Editing a minibinder against PaaD

The target is ring-1,2-phenylacetyl-CoA epoxidase subunit PaaD from Thermoactinomycetaceae: MTQTHNGKPEQERFYQILDEVKDPEIPVISIVEMGMVHQITVEGEMIWVQVMPTFLGCPALEMIGNSIRERMLEESDLEEVFVEFIRDPLWSSERITPIGREKLAGFGLATPSMDRLGQVECPYCQLSGTSLVNLFGSTACRSIYYCRSCKEPFEAMKPI

The starting 64-residue binder is: QFPFDSPQERADAIAAARRRNLERNGGLREEYRGYYSESELREFLRRNDYPSDFQRDFADYIFQ

The binder's first helix lies along target Val133 to Ser138 and Glu155. Its second meets target Pro24, Glu25 and Pro59 to Asn66. Its third helix, Tyr50 loop and fourth helix cover the target loops around Gly57 and Phe136.

All structures and binding effects here are a model's estimates, and none has been measured. Each variant is built on and compared with the incumbent, the best design so far. Residues are the binder's unless marked as the target's.

Is predicted binding lower or higher after Gln1→Pro + Arg10→Gln + Tyr50→Leu? Much lower. Arg10 and Tyr50 originally hydrogen-bond to the target backbone at Val133 and Gly57, respectively. Glutamine is shorter and leucine has no hydroxyl, but the variant cannot be placed reliably, so the cause is uncertain.

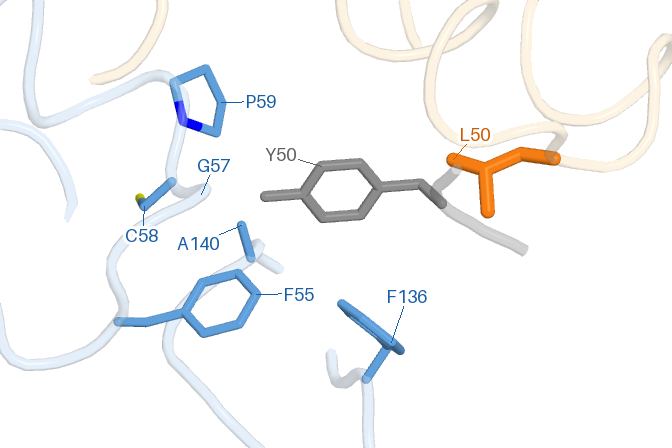
Tyr50→Leu, old side chain gray and new orange, near target Phe55, Gly57 and Phe136 in blue. Throughout, dashed lines are the polar contacts of just the one model drawn; a bond that most other predictions lack is treated as absent in the text.

Can I order Phe4→Ile + Tyr32→Phe + Tyr50→Asn + Pro51→Leu without worrying about binding? No, a large drop is predicted. No clear pose emerges. Possible costs include the Tyr32 hydroxyl, which bonds to target Glu25, and the packing of Tyr50 and Pro51 against target Phe136.

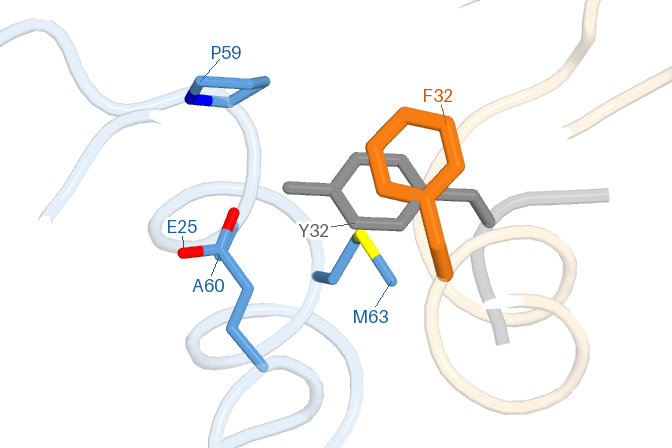
Tyr32→Phe near target Glu25, Pro59, Ala60 and Met63.

In which direction does Arg20→Tyr + Leu22→Tyr + Leu28→Gln + Tyr50→Phe push modelled binding? Sharply downward. Leu22 rests on target Ser138 and Leu28 on target Glu25. Added bulk or polarity may disturb these fits, though the new contacts are unresolved.

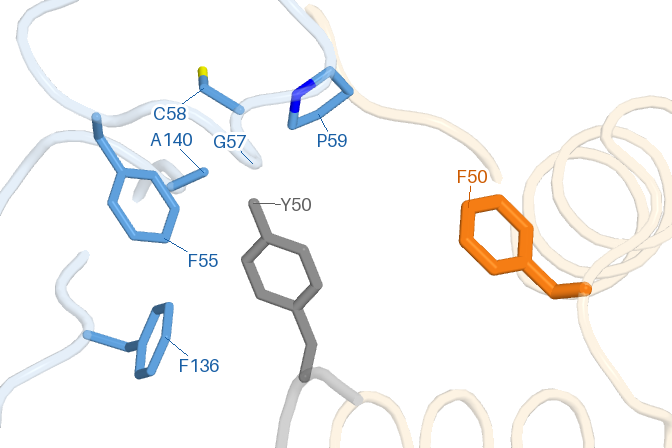
Tyr50→Phe near target Phe55, Gly57 and Phe136.

Is predicted binding better after Ala17→Phe + Arg18→Val + Leu45→Val + Tyr50→Phe, or not? It is far worse, with no dependable pose. Arg18, in the first helix, hydrogen-bonds to the backbone of target Phe136 and Gly137. Valine's side chain cannot, making it a plausible but unisolated cause.

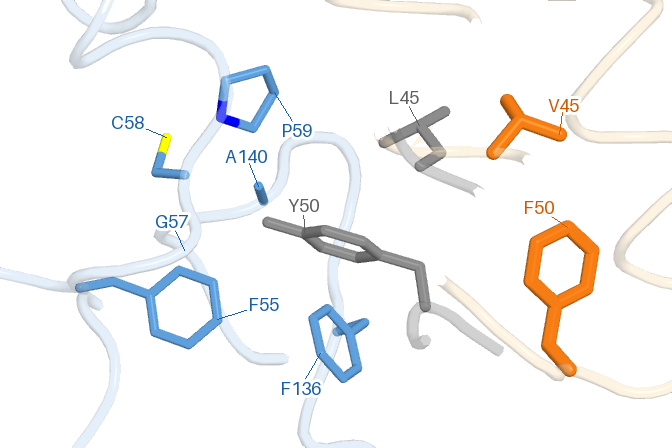
Tyr50→Phe and Leu45→Val near target Phe55, Pro59 and Phe136.

My budget covers only improvements. Does Phe2→Asn + Ala13→Pro + Tyr35→Trp qualify? It doesn't; expected binding falls steeply. The model cannot settle on a placement. Proline may break the first helix, and tryptophan may crowd target Glu62, Met63 and Asn66, where Tyr35 sits.

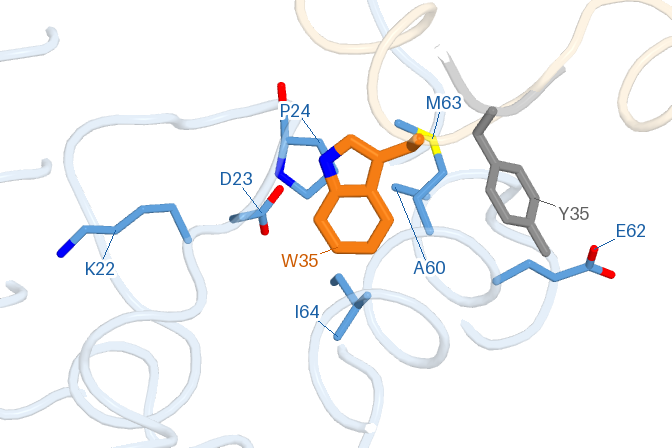
Tyr35→Trp near target Pro24, Glu62 and Met63.

Is computed binding lower or higher after Leu28→Phe + Tyr32→Lys + Tyr50→Gln? Far lower. The Tyr32 ring covers target Pro59 and Met63, while Tyr50 meets target Phe55 and Phe136. Flexible polar chains probably suit these greasy surfaces poorly, although their positions are uncertain.

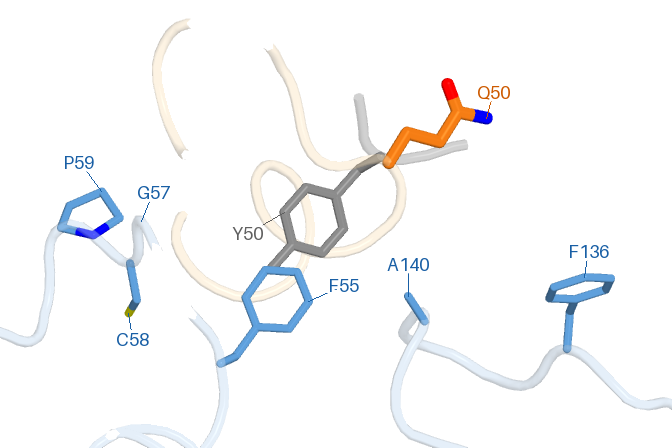
Tyr50→Gln near target Phe55, Gly57 and Phe136.

Can I order Arg20→Leu + Tyr36→Phe + Tyr50→Phe + Phe54→Tyr without losing binding? Yes, predicted binding holds about steady. Phe36 and Phe50 keep their packing but lose bonds to the target backbone at Pro59 and Gly57, while Tyr54 gains one at target Ala140. The old hydroxyls may be dispensable, or the new one may compensate. The start remains the incumbent.

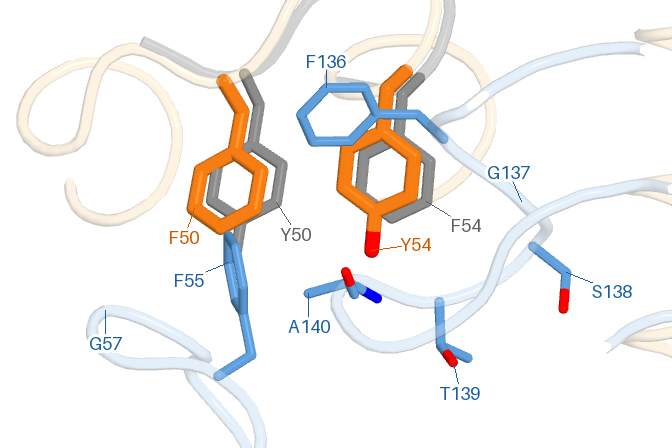
Tyr50→Phe and Phe54→Tyr near target Gly57, Phe136 and Ala140.

Which way does Phe4→Val + Ile14→Ala + Tyr32→Ile + Tyr35→Lys push predicted binding? Far downward, leaving no trustworthy pose. The second helix gives up its rings against target Met63, and Ala14 offers less surface to target Val133 and Asn134. Lost packing is a likely explanation.

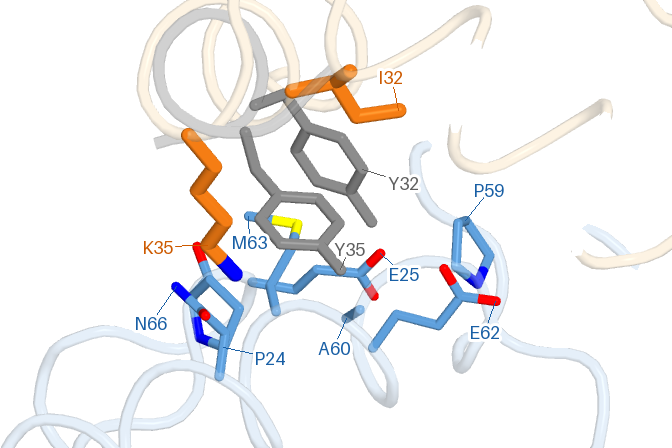
Tyr32→Ile and Tyr35→Lys near target Glu25, Glu62 and Met63.

Is modelled binding better after Arg10→Gln + Ala17→Phe + Tyr35→His, or not? Better, by a large margin. Where Ala17 only grazes target Ile144, Phe17 spreads across target Ile144, Pro153, Phe154 and Glu155, plausibly filling a largely hydrophobic gap. His35 adds a hydrogen bond to target Glu62, while Gln10 loses the bond to target Val133. Credit cannot be divided, and all three edits enter the incumbent.

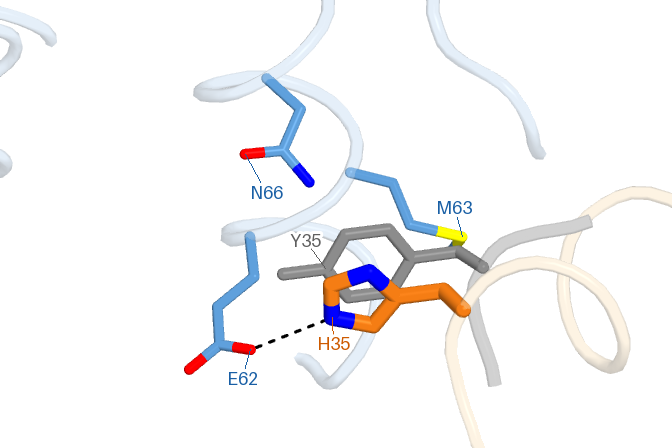
Tyr35→His near target Glu62, Met63 and Asn66.

If I pay only for gains, does Gln1→Asp + Gln10→Glu + Arg18→Ser + Leu28→Tyr qualify? No; predicted binding drops heavily. The variant's placement is unclear, but serine is probably too short to reproduce the bonds from Arg18 to target Phe136 and Gly137.

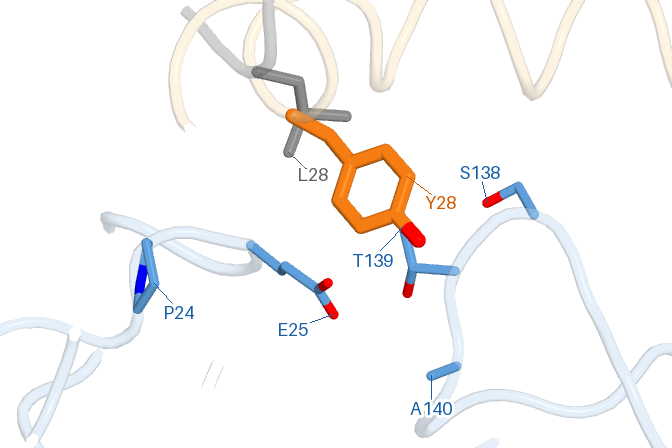
Leu28→Tyr near target Pro24, Glu25 and Thr139.

Is expected binding lower or higher after Phe2→His + Phe17→Leu + Leu22→Tyr + Glu31→Asp? Much lower. In the incumbent, Phe2 lies against target Val133, Tyr146 and Pro153, adjoining the patch under Phe17. Replacing both phenylalanines may weaken this hydrophobic cover, though no reliable pose confirms it.

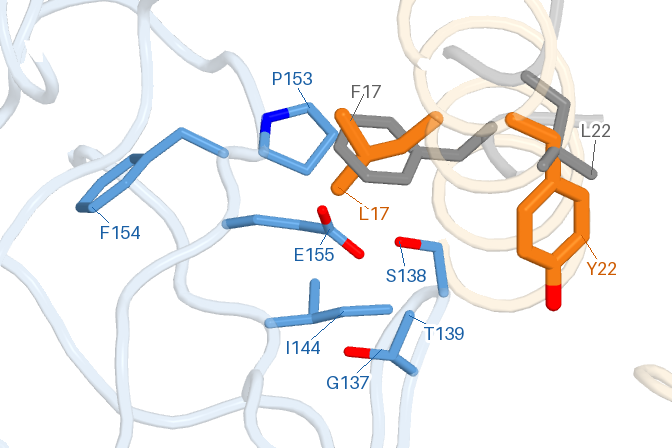
Phe17→Leu and Leu22→Tyr near target Ser138, Ile144 and Pro153.

Can I order Ile14→Val + Glu31→Lys + His35→Tyr + Ser52→Ala without risking binding? No, a drop is predicted. Val14 only brushes target Val133 and Asn134, Lys31 leaves target Pro24, and Tyr35 trades the bond to target Glu62 for contact with target Pro59. Unedited Phe2, Pro3 and Asn21 also lose contacts, suggesting a wider shift.

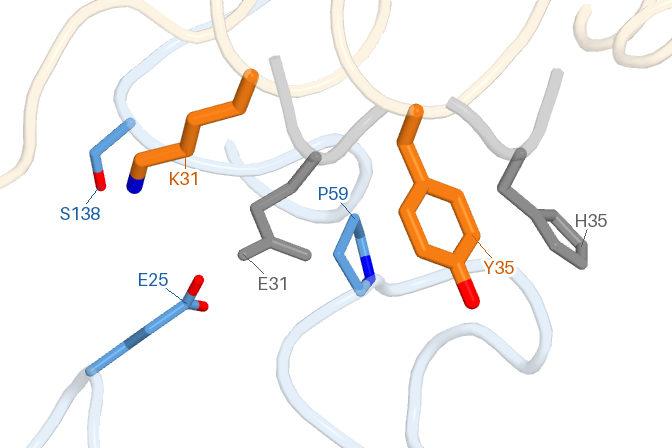
His35→Tyr and Glu31→Lys with target Glu25, Pro59 and Ser138.

In which direction does Gln1→Pro + Pro3→Phe + Asn21→Gln + Gly26→Pro push computed binding? Upward. Gln21, probably through its extra reach, hydrogen-bonds to target Glu155 and touches target Ser138. Phe3 keeps contact with target Tyr146 and adds target Val133. Neither new proline makes steady contact, but Arg18 gains a bond to target Asn134 and Asn25 one to the backbone of target Pro24. All four edits are carried forward.

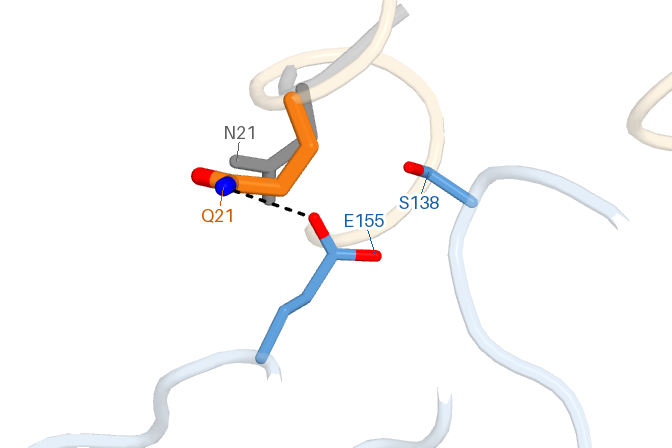
Asn21→Gln near target Ser138 and Glu155.

Is predicted binding better after Leu22→Met + Leu28→Met + Glu31→Gln + Tyr32→Ala, or not? It is much worse. Ala32 loses the tyrosine's hydrogen bonds and its packing against target Glu25, Pro59 and Met63. Met22 and Gln31 also disengage and Met28 merely skims target Pro27, so this side of the interface appears to loosen.

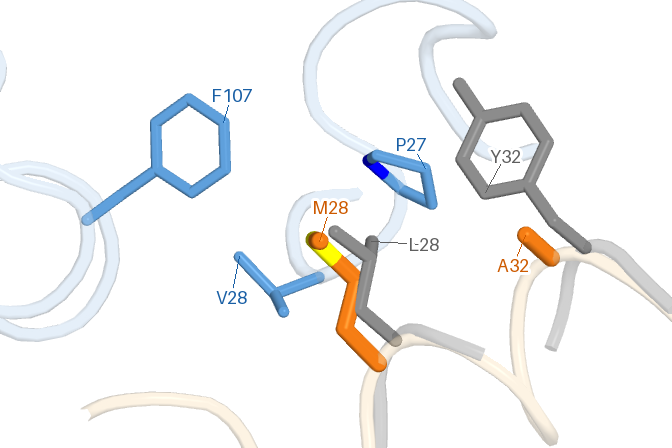
Tyr32→Ala and Leu28→Met with target Pro27, Val28 and Phe107.

With funds for improvements alone, does Arg18→Leu + Leu22→Ile + Tyr50→Leu qualify? It doesn't; modelled binding plunges. The pose is unresolved, but leucine side chains can supply neither the hydrogen bonds of Arg18 nor the flat ring of Tyr50, both of which engage target Phe136.

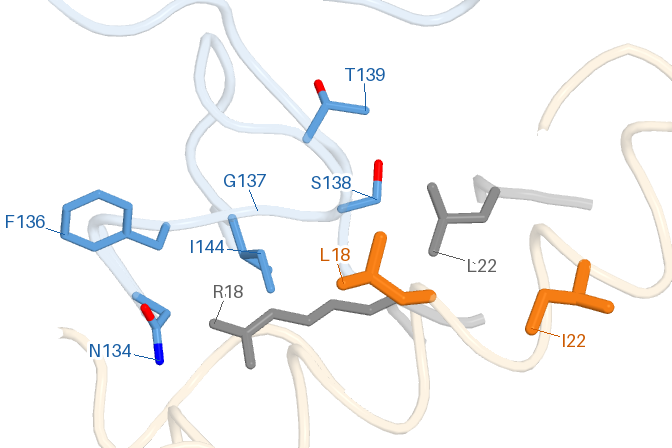
Arg18→Leu and Leu22→Ile near target Asn134, Phe136 and Ser138.

Is predicted binding lower or higher after Ile14→Val + Phe17→Ala + Gln21→Asn + Glu31→Lys? Lower. Ala17 scarcely reaches target Ile144 and Pro153, Asn21 lacks the bond to target Glu155, and Phe2 loses its packing. Closer packing by Val14 and a bond from Lys31 to the backbone of target Pro24 apparently fail to compensate.

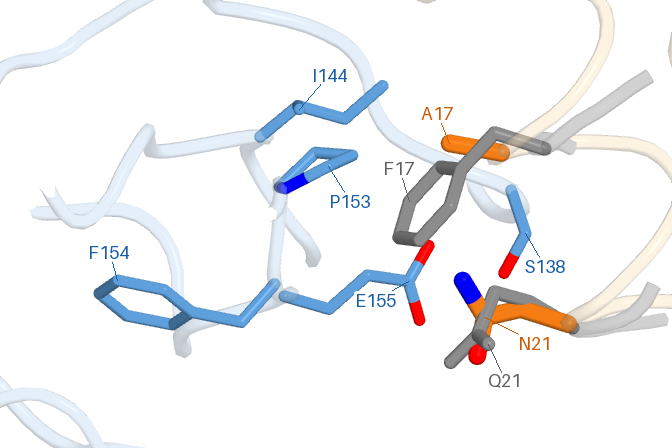
Phe17→Ala and Gln21→Asn near target Ile144, Pro153 and Glu155.

Can I order Arg18→Ala + Leu22→Glu + Asp53→Lys without worrying about binding? No, a severe loss is expected. No convincing pose is found. Alanine removes the arginine's bonding groups, and glutamate puts a charge where leucine meets target Ser138; either could contribute.

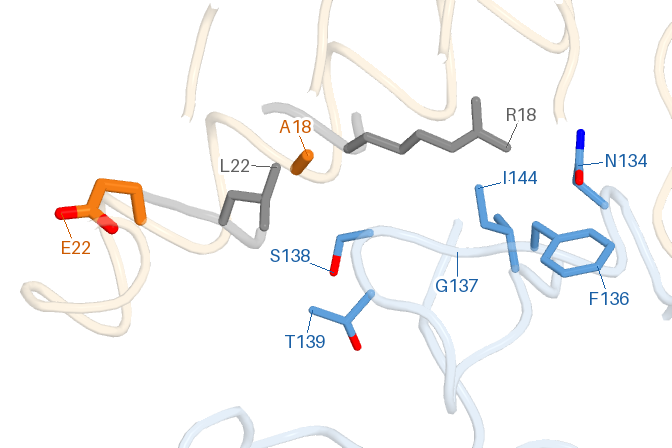
Arg18→Ala and Leu22→Glu near target Asn134, Gly137 and Ser138.

The best design, predicted to bind far better than the start, carries Gln1→Pro + Pro3→Phe + Arg10→Gln + Ala17→Phe + Asn21→Gln + Gly26→Pro + Tyr35→His: PFFFDSPQEQADAIAAFRRRQLERNPGLREEYRGHYSESELREFLRRNDYPSDFQRDFADYIFQ

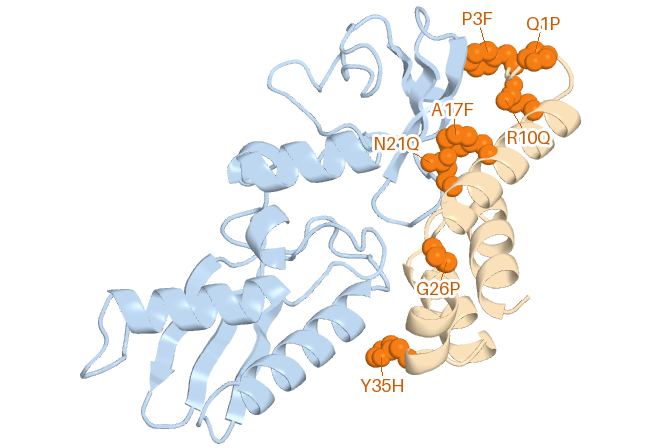
The final complex, target pale blue and binder pale orange, with changed side chains as orange spheres.

The predictions favor aromatic side chains at binder positions 2, 3 and 17, covering the target's strand surface at Val133, Ile144, Tyr146 and Pro153. They favor polar partners too: Arg18 for the target's Asn134 to Gly137 stretch, Gln21 for target Glu155, and His35 beside target Glu62 and Asn66, bonding to the latter in the final model. Tyr32 supplies both packing and hydrogen bonds, and position 50 appears to need its ring more than its hydroxyl.

Because the edits come in groups, these preferences are inferences. Still, every variant that replaces Arg18, Leu22, Leu28 or Tyr32, or removes the ring at position 50, fares far worse, so the predictions favor avoiding those changes.